# Mutating an antibody Fv against an XRE family regulator

Target, an XRE family transcriptional regulator from Anoxybacillus: MKGVVNVNDIKAIISERIKQRLKQLNLKQKDLVEQTGQSKSTINKIVNGTVTPRVDLLIPISRVLDVSIDWLVANEKEVEHGGKMEEEIINMLRQVDEKKKVRIYFIILYILVLLNDKKK

Starting Fv: VH: EVQLVQSGAEVKKPGESLKISCKGSGYTFIDTAIGWVRQMPGKGLEWMGIIYPRVSTTRYSPSFQGQVTISADKSITTAYLQWSSLKASDTAMYYCARYNKPSGIQAFDLWGQGTLVTVSS VL: DIVMTQTPLSSPVTLGQPASISCRSSQSLLDDDGYTYLSWLQQRPGQPPRLLIYEVSNRFSGVPDRFSGSGAGTDFTLKISRVEAEDVGVYYCMQNSYEPPTFGGGTKVEIK

In silico complex, binder last:
């Protein structure tokens, strides 16, 4: 479960989150059809969890439901873990002057190059 | 007050362009949609199309596709119905109506006062 | 397009008596999501339409309880239990189960 998403799990997760948001907004499946411009069949399959939507379908759905794509795919547990560390790094950077930020930028870039070379 | 206020009556000649407006107030405009309905003199109601301002999606009746343009300006909570070249057969009363309210009502629950458009040579 | 057929075209009624308006669709209005998007509108003389009933039988806010809607599938009815003078006008059914939304031809209610 932790950090790994099964393909069958992902379409069920998206389905449940869409249903949850529709209920919260007091919207119906019909509202997704009309506002996304997608077919009734396509929307019905996505909402019922029988297909995994492509990203180009998730974008308009996320806009109608006023949520992020990350939220729709339940990525916040992994994003929260990685996103928390990244957010902490960003907050640290905001406390240093611009001259030091430039130096830190090049140090990080160099480290990332080294880490990628070890994979070879 | 929750209302839709339409622009005033128009008298036009065939071939002229026209853009009429529908301003919504007293509610959250982008949470709903604005549909346009034609009523020809002495006739019933015809759905022309609808716009969803949040996502800028428009949908048209097949009978009106390519004949009119529906648009909205979210910043002034206003929807528009536009003709590039009017015909005498466009003479009618035009209503805007609100749809897709978050309260779960799936109907046109608020109507503008109408805009009479007269096209004559 | 779904054809909505209203009967009668004109309904003269005695004040205080019931009126019944029928609306028939060319195919079932039960949508894939389990809802039936059938509404009834009233247009009084010289006025814009106003919503009376939505989703077959739900009375819109501010609509008197003498108005009721019923039906399923292809057959729907609007009833006025006791017609009052302010009920004069044209009544339309409307479906939004299938695009494009379509209206019935209207039923004129008048006092005889």
């Amino acid at each position: 479960m932790k950090g790994v998403v099964n393909v069958n799990d992902i379409k069920a997760i998206i389905s449940e989150r869409i249903k949850q948001r529709l209920k919260q907004l007091n919207l119906k499946q019909k509202d997704l059809v009309e506002q996304t411009g997608q077919s009734k069949s396509t929307i019905n399959k996505i909402v019922n969890g029988t297909v995994t939507p492509r990203v180009d379908l998730l974008i308009p759905i996320s806009r109608v439901l006023d949520v992020s794509i990350d939220w729709l795919v339940a990525n916040e547990k992994e994003v929260e873990h990685g996103g928390k560390m990244e957010e902490e790094i960003i907050n640290m950077l905001r406390q240093v002057d611009e001259k030091k930020k430039v130096r830190i930028y090049f140090i990080i870039l160099y480290i990332l190059v080294l880490l990628n070379d070890k994979k070879k | 007050e929750v209302q839709l206020v339409q622009s005033g009556a128009e008298v036009k000649k065939p071939g002229e362009s026209l853009k009429i407006s529908c301003k919504g107030s007293g509610y959250t405009f982008i949470d709903t949609a604005i549909g346009w309905v034609r009523q020809m003199p002495g006739k019933g109601l015809e759905w022309m199309g609808i716009i969803y301002p949040r996502v800028s999606t428009t949908r048209y009746s097949p009978s009106f596709q390519g004949q009119v343009t529906i648009s909205a300006d979210k910043s002034i909570t206003t929807a528009y119905l536009q003709w590039s070249s009017l015909k005498a057969s466009d003479t009618a009363m035009y209503y805007c109506a609100r749809y897709n309210k978050p309260s779960g009502i799936q109907a046109f629950d608020l109507w503008g006062q109408g805009t009479l458009v007269t096209v004559s040579s | 397009d779904i054809v909505m057929t209203q009967t009668p075209l004109s309904s003269p009624v005695t004040l205080g008596q019931p009126a019944s308006i029928s609306c028939r669709s060319s195919q079932s209005l039960l949508d894939d999501d389990g809802y039936t998007y059938l509404s009834w509108l009233q247009q009084r003389p010289g006025q814009p339409p106003r919503l009376l009933i939505y989703e077959v039988s739900n009375r819109f806010s501010g609509v008197p309880d003498r108005f009721s809607g019923s039906g399923a599938g292809t057959d729907f009815t609007l009833k006025i239990s006791r017609v009052e003078a302010e009920d004069v006008g044209v009544y339309y059914c409307m479906q939004n189960s299938y695009e494009p939304p379509t209206f019935g031809g209207g039923t004129k209610v008048e006092i005889k």

The site centres on a largely helical stretch of the target, where Lys28 and Lys30 lie beside Asp31, Glu34 and Gln35. The light chain mainly faces these lysines and Lys40, while the heavy chain covers the acidic residues and reaches Arg63 and Val64. Numbering is sequential along each chain.

No affinity measurements support what follows; structures and outcomes alike are computed predictions.

## Round 1

What does heavy-chain Thr57Tyr / light-chain Asp32Tyr do to the starting design?

Prediction: The pair is predicted to weaken binding. Heavy-chain Thr57 rests against target Gln35 and hydrogen-bonds to its backbone, a short-range fit that tyrosine may be too long to reproduce. Light-chain Asp32 only grazes target Lys40. The variant cannot be placed reliably, so its own contacts are unknown.

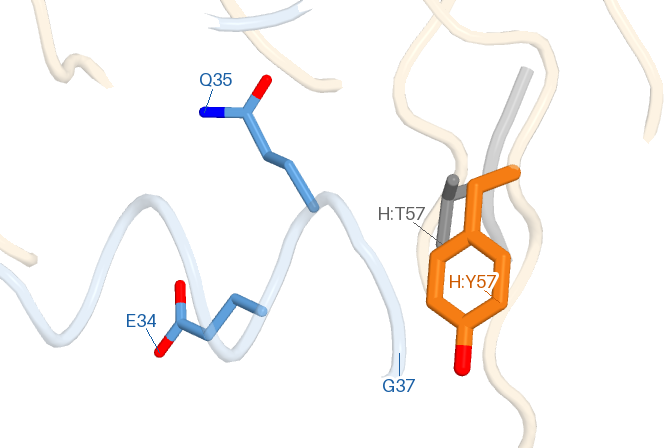
Heavy-chain Thr57Tyr near target Glu34, Gln35 and Gly37, with the old side chain gray, the new one orange and target residues blue. In every panel, a dashed line is a polar contact in that particular model; the text counts only contacts that most of the models share.

## Round 2

How does heavy-chain Arg59Tyr/Gly104Gln / light-chain Asn96Gln fare?

Prediction: This variant is expected to be a weaker binder. Beforehand, heavy-chain Arg59 lies against target Glu34, heavy-chain Gly104 skims target Asn26 and Lys28, and light-chain Asn96 holds target Lys30 through packing and a backbone hydrogen bond. Added bulk may crowd the site, but no dependable complex emerges to show it.

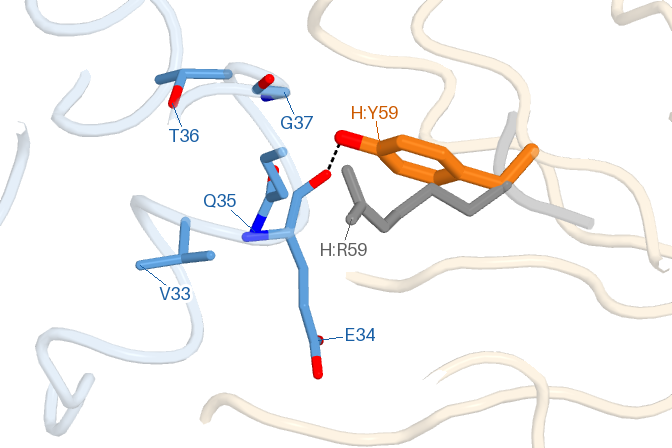
Heavy-chain Arg59Tyr beside target Val33 through Gly37.

## Round 3

What follows from heavy-chain Tyr52Phe / light-chain Tyr98Trp?

Prediction: These mutations are predicted to diminish binding. Heavy-chain Tyr52 sits against target Glu34 and Gln35 and hydrogen-bonds to the glutamate; light-chain Tyr98 hardly reaches target Lys40. Both hydroxyls go and the light-chain ring grows, but with the new arrangement uncertain, neither mutation can be singled out.

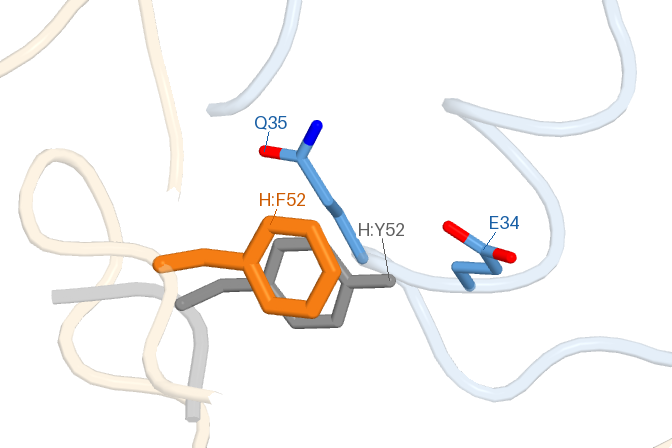
Heavy-chain Tyr52Phe with target Glu34 and Gln35.

## Round 4

What about heavy-chain Tyr52Asn / light-chain Tyr35Trp?

Prediction: A weaker binder is expected. Asparagine removes the heavy-chain ring that covers target Glu34 and Gln35, while tryptophan enlarges the light-chain ring beside target Lys28. Either could disturb packing, though the variant's position on the target is unresolved.

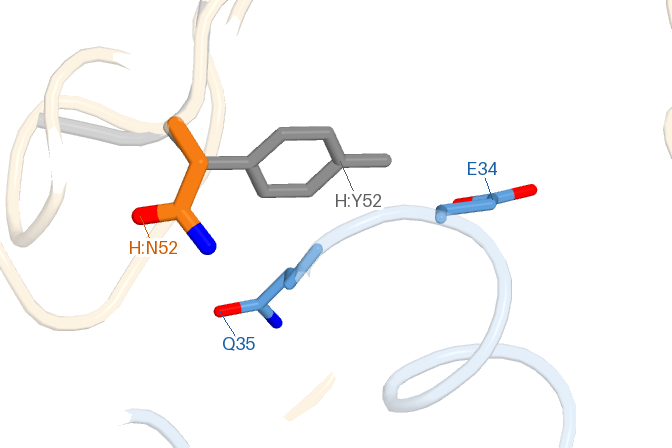
Heavy-chain Tyr52Asn, laid onto the earlier design's pose, with target Glu34 and Gln35.

## Round 5

Does heavy-chain Tyr99Trp/Asn100Lys/Gly104Glu alter binding?

Prediction: The trio is predicted to weaken binding. All lie in CDR-H3, where Tyr99 brushes target Lys30 and Glu34, Gly104 skims the target, and Asn100 has no lasting partner on it. These faint contacts do not explain the result, and the variant yields no trustworthy complex.

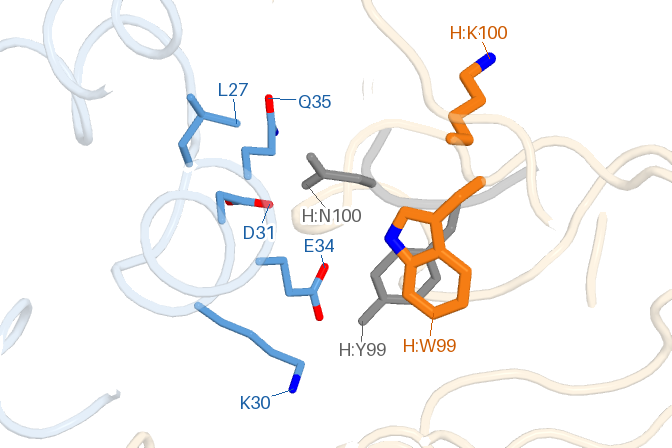
Heavy-chain Tyr99Trp/Asn100Lys near target Leu27, Lys30, Asp31, Glu34 and Gln35.

## Round 6

What is the effect of heavy-chain Arg59Tyr/Asn100Tyr?

Prediction: The tyrosines are predicted to diminish binding. One removes a positive charge next to target Glu34; the other adds bulk at a loop position with no steady target contact. The new geometry is uncertain, leaving the cause open. The starting Fv remains the working design.

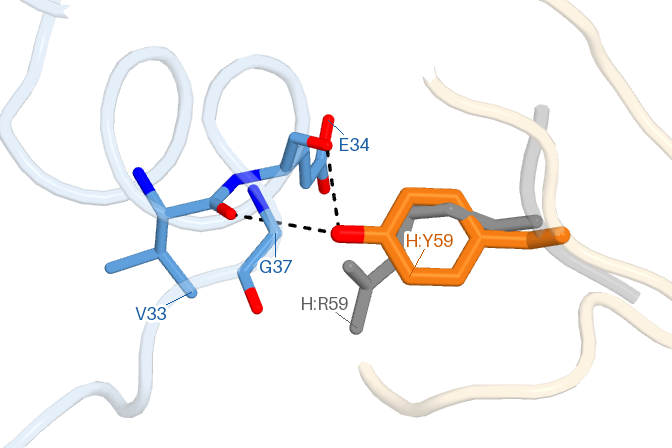
Heavy-chain Arg59Tyr with target Val33, Glu34 and Gly37.

## Round 7

How does heavy-chain Lys101Pro/Pro102Arg compare?

Prediction: It is predicted to boost binding greatly and becomes the working design. Where lysine had no steady contact, heavy-chain Pro101 nestles against target Leu27 and Asp31. Heavy-chain Arg102 keeps the backbone hydrogen bond to target Asn26 and adds packing against Leu25.

Elsewhere, heavy-chain Arg54 gains a salt bridge to target Asp66 and heavy-chain Tyr99 a hydrogen bond to target Asp31, although light-chain Glu55 loses its bridge to target Lys28. Moving the rigid proline may reshape the loop favorably, but the credit belongs to the pair.

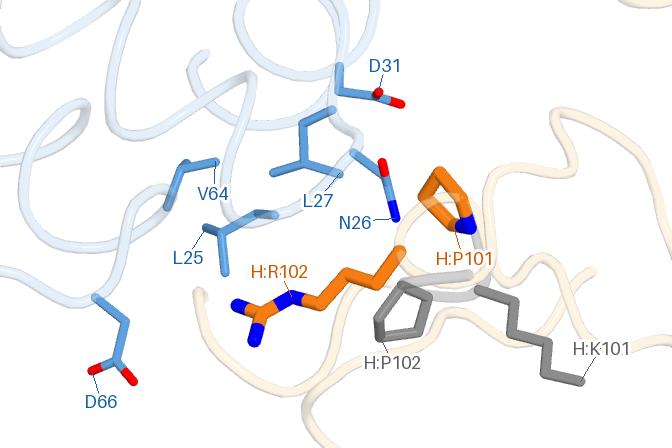
Heavy-chain Lys101Pro/Pro102Arg, the old binder laid onto the new pose, near target Leu25, Asn26, Leu27 and Asp31.

## Round 8

What happens with heavy-chain Arg102Leu / light-chain Tyr37Glu?

Prediction: The result is expected to be a much weaker binder than the working design. It gives up the arginine lying along target Leu25 and the ring against target Lys30, and cannot be positioned with confidence. Glutamate might seem suited to a lysine neighbor, but it offers less packing surface than tyrosine.

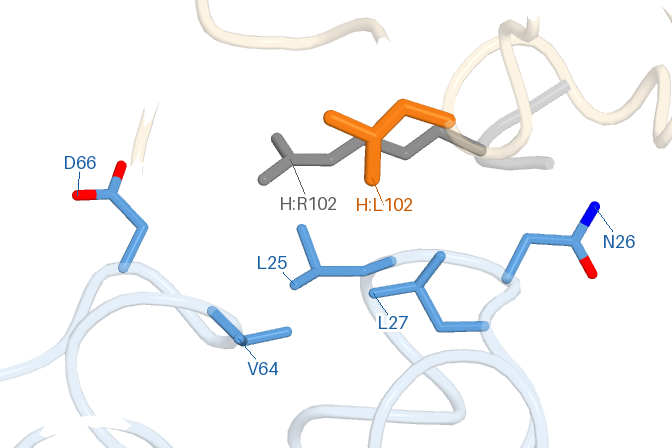
Heavy-chain Arg102Leu near target Leu25, Asn26, Leu27, Val64 and Asp66.

## Round 9

Where does heavy-chain Arg59Ile / light-chain Asp31Tyr lead?

Prediction: Binding is predicted to stay about the same, and the pair is not kept. Isoleucine leans on target Glu34 as arginine did, without the hydrogen bond to its backbone. The light-chain mutation trades a salt bridge with target Lys40 for packing against target Lys30, so gains and losses may cancel.

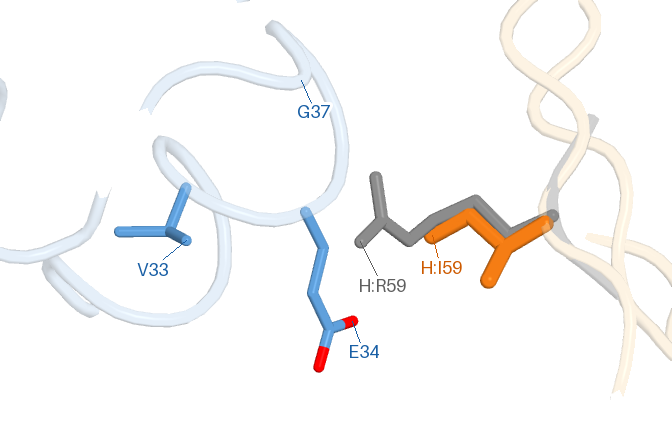
Heavy-chain Arg59Ile with target Val33, Glu34 and Gly37.

## Round 10

What do the leucines of heavy-chain Val55Leu/Pro101Leu do?

Prediction: They are predicted to weaken binding sharply. Heavy-chain Val55 touches target Gln35, Arg63 and Val64, whereas leucine keeps only Arg63. Heavy-chain Leu101 retains target Asp31 but loses Leu27, and the salt bridge to target Asp66 disappears. Losing proline's restraint on the loop may contribute.

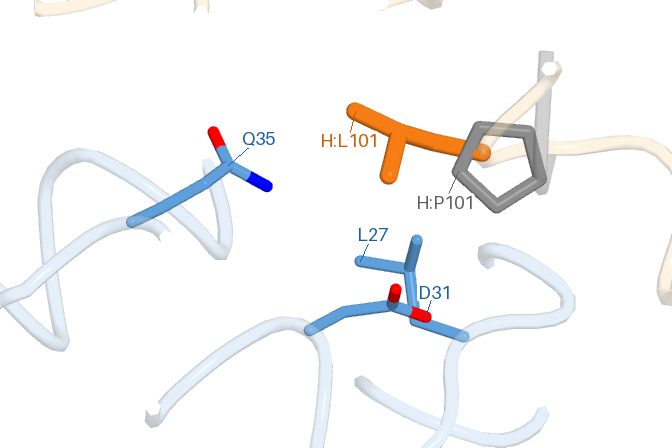
Heavy-chain Pro101Leu beside target Leu27, Asp31 and Gln35.

## Round 11

How does the design respond to heavy-chain Gly104Thr / light-chain Asp31Glu?

Prediction: A far weaker binder is expected. Direct contacts hardly change: threonine still grazes target Asn26, and glutamate preserves the bridge to target Lys40. However, the backbone hydrogen bond to target Asn26 shifts from heavy-chain Arg102 to Ser103, and heavy-chain Gln106 loses its bond to target Asp31. The loop may need glycine's flexibility.

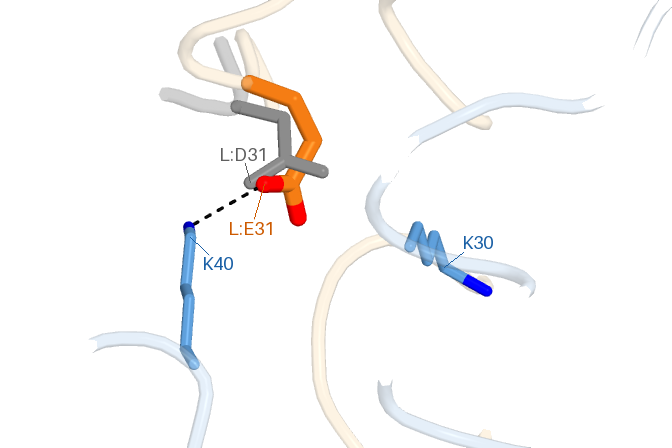
Light-chain Asp31Glu with target Lys30 and Lys40.

## Round 12

What comes of heavy-chain Val55Leu/Tyr99Arg/Gln106Tyr?

Prediction: This is expected to be a comparable binder, so the working design stands. Heavy-chain Arg99 forms a salt bridge and Tyr106 a hydrogen bond with target Glu34, replacing hydrogen bonds to target Lys30 and Asp31. Heavy-chain Leu55 shifts onto target Pro60 and Arg63. New light-chain salt bridges to target Lys28 and Lys30 may help offset the lost bridge to target Asp66.

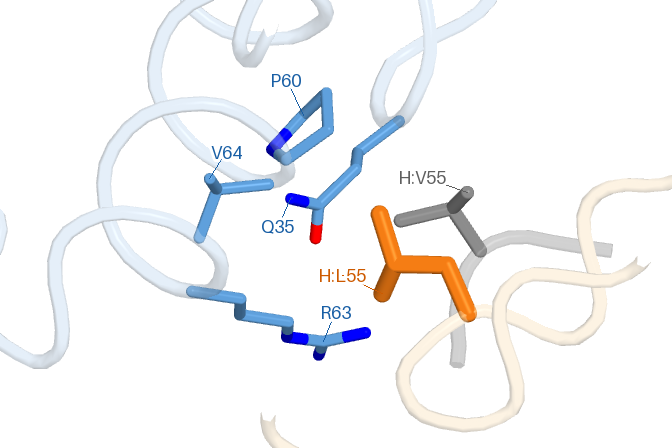
Heavy-chain Val55Leu near target Gln35, Pro60, Arg63 and Val64.

## Round 13

What about heavy-chain Tyr52Phe/Tyr99Arg / light-chain Ser97Thr?

Prediction: The combination is predicted to strengthen binding and is carried forward. Heavy-chain Phe52 still covers target Glu34 and Gln35, without tyrosine's hydrogen bond. Heavy-chain Arg99 exchanges bonds to target Lys30 and Asp31 for a salt bridge with Glu34. Light-chain position 97 stays marginal, and heavy-chain Pro101 loses its target contacts.

Arginine may satisfy the glutamate and make the hydroxyl dispensable. That would fit the different outcome with Phe52 in round 3, though no mutation is tested alone.

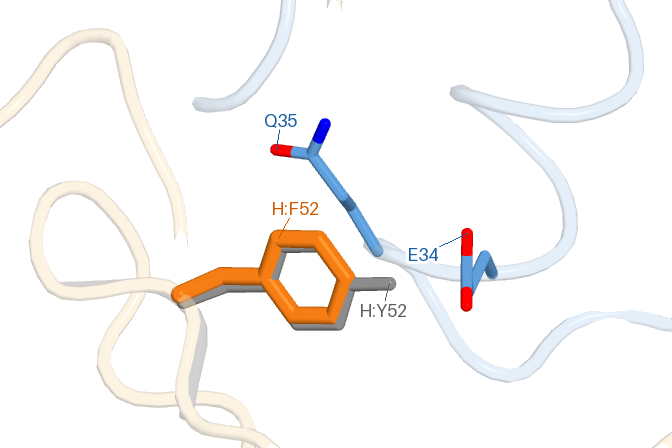
Heavy-chain Tyr52Phe, the old binder laid onto the new pose, with target Glu34 and Gln35.

## Round 14

Does heavy-chain Arg59Ala/Gln106His / light-chain Thr97Glu shift the balance?

Prediction: Binding is expected to be essentially unchanged, and the mutations are set aside. Alanine gives up contact with target Glu34. Histidine keeps the hydrogen bond to target Asp31 while resting against it and Lys28, and glutamate reaches target Lys40 in a salt bridge. These additions may compensate for the missing arginine.

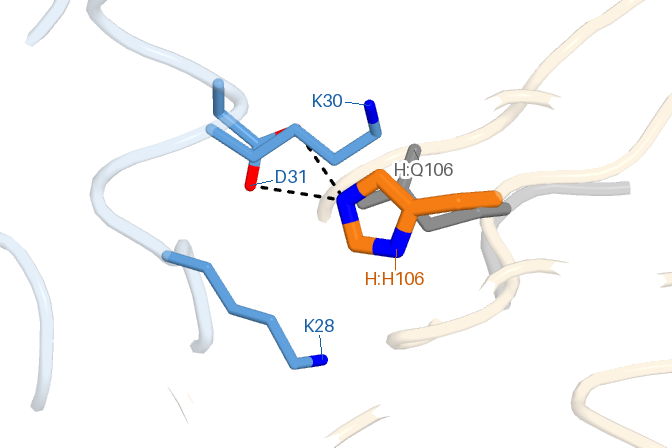
Heavy-chain Gln106His with target Lys28, Lys30 and Asp31.

## Round 15

How does heavy-chain Phe52His / light-chain Tyr35Phe fare?

Prediction: The pair is predicted to diminish binding. Heavy-chain His52 keeps target Gln35 but no longer covers Glu34, while light-chain Phe35 meets target Lys28 as tyrosine did. The smaller, more polar histidine is a plausible cause, though the missing tyrosine hydroxyl cannot be excluded.

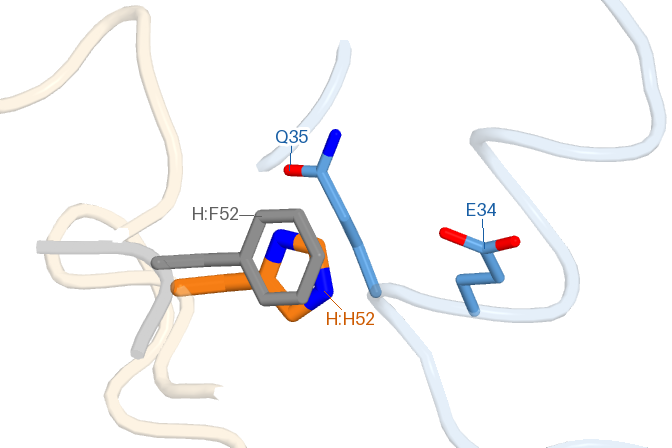
Heavy-chain Phe52His beside target Glu34 and Gln35.

## Round 16

What results from heavy-chain Arg102Trp / light-chain Tyr37Phe?

Prediction: These mutations are predicted to weaken binding greatly. The replaced arginine and tyrosine lie against target Leu25 and Lys30 respectively, and no reliable complex shows what their substitutes do. Round 8 changes the same positions with a similar result, suggesting that at least one is sensitive to replacement.

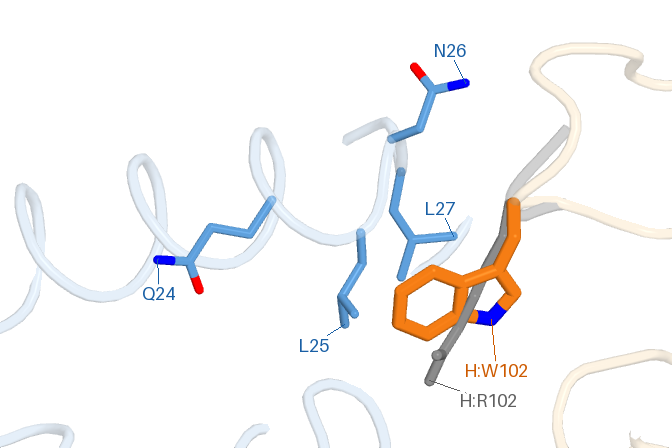
Heavy-chain Arg102Trp, laid onto the earlier design's pose, near target Gln24 through Leu27.

## Round 17

What is the effect of light-chain Asp33Glu/Thr97Ser?

Prediction: The variant is expected to be a stronger binder and becomes the working design. Light-chain Asp33 has no steady contact at this stage, whereas Glu33 lies against target Lys28 and Gln29 and hydrogen-bonds to the backbone of Gln29 and Lys30. Light-chain position 97, back to its starting serine, still only brushes target Lys30. Glutamate's extra reach is a plausible explanation, though the mutations are not separated.

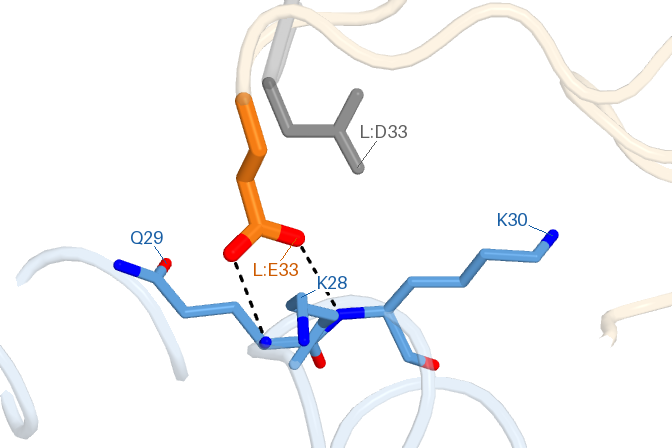
Light-chain Asp33Glu with target Lys28, Gln29 and Lys30.

## What does this target want from a binder?

The best design overall, from round 17, is expected to be a much stronger binder than the start. It carries heavy-chain Tyr52Phe/Tyr99Arg/Lys101Pro/Pro102Arg and light-chain Asp33Glu.

Final Fv: VH: EVQLVQSGAEVKKPGESLKISCKGSGYTFIDTAIGWVRQMPGKGLEWMGIIFPRVSTTRYSPSFQGQVTISADKSITTAYLQWSSLKASDTAMYYCARRNPRSGIQAFDLWGQGTLVTVSS VL: DIVMTQTPLSSPVTLGQPASISCRSSQSLLDDEGYTYLSWLQQRPGQPPRLLIYEVSNRFSGVPDRFSGSGAGTDFTLKISRVEAEDVGVYYCMQNSYEPPTFGGGTKVEIK

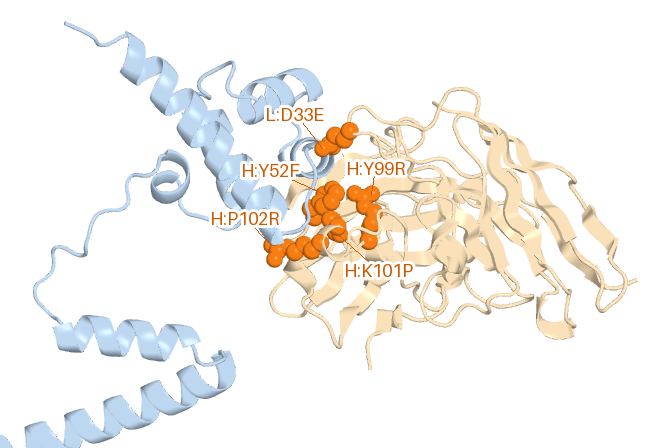
The whole final complex, with the target pale blue, the binder pale orange and side chains that differ from the start as orange spheres.

On the heavy chain, the predictions favor arginines at 99 and 54 to pair with target Glu34 and Asp66. Around target Gln35 they favor heavy-chain Phe52, given Arg99, alongside the compact Val55 and Thr57. In CDR-H3 they favor Pro101 followed by Arg102, which meets target Leu25 and Asn26, and a hydrogen-bonding side chain at 106 for target Asp31.

On the light chain, they favor acids and aromatic rings facing the target's lysines: a glutamate at 33 long enough to reach the target backbone, an acid such as Asp32 near target Lys40, and tyrosines at 35 and 37 against target Lys28 and Lys30.

The predictions disfavor combinations that put asparagine or histidine at heavy-chain 52, put tyrosine at heavy-chain 57 or 59, or replace heavy-chain Pro101, Arg102 or Gly104 or light-chain Tyr37. Because every round changes several residues, these preferences are firmer for the combinations than for any single mutation.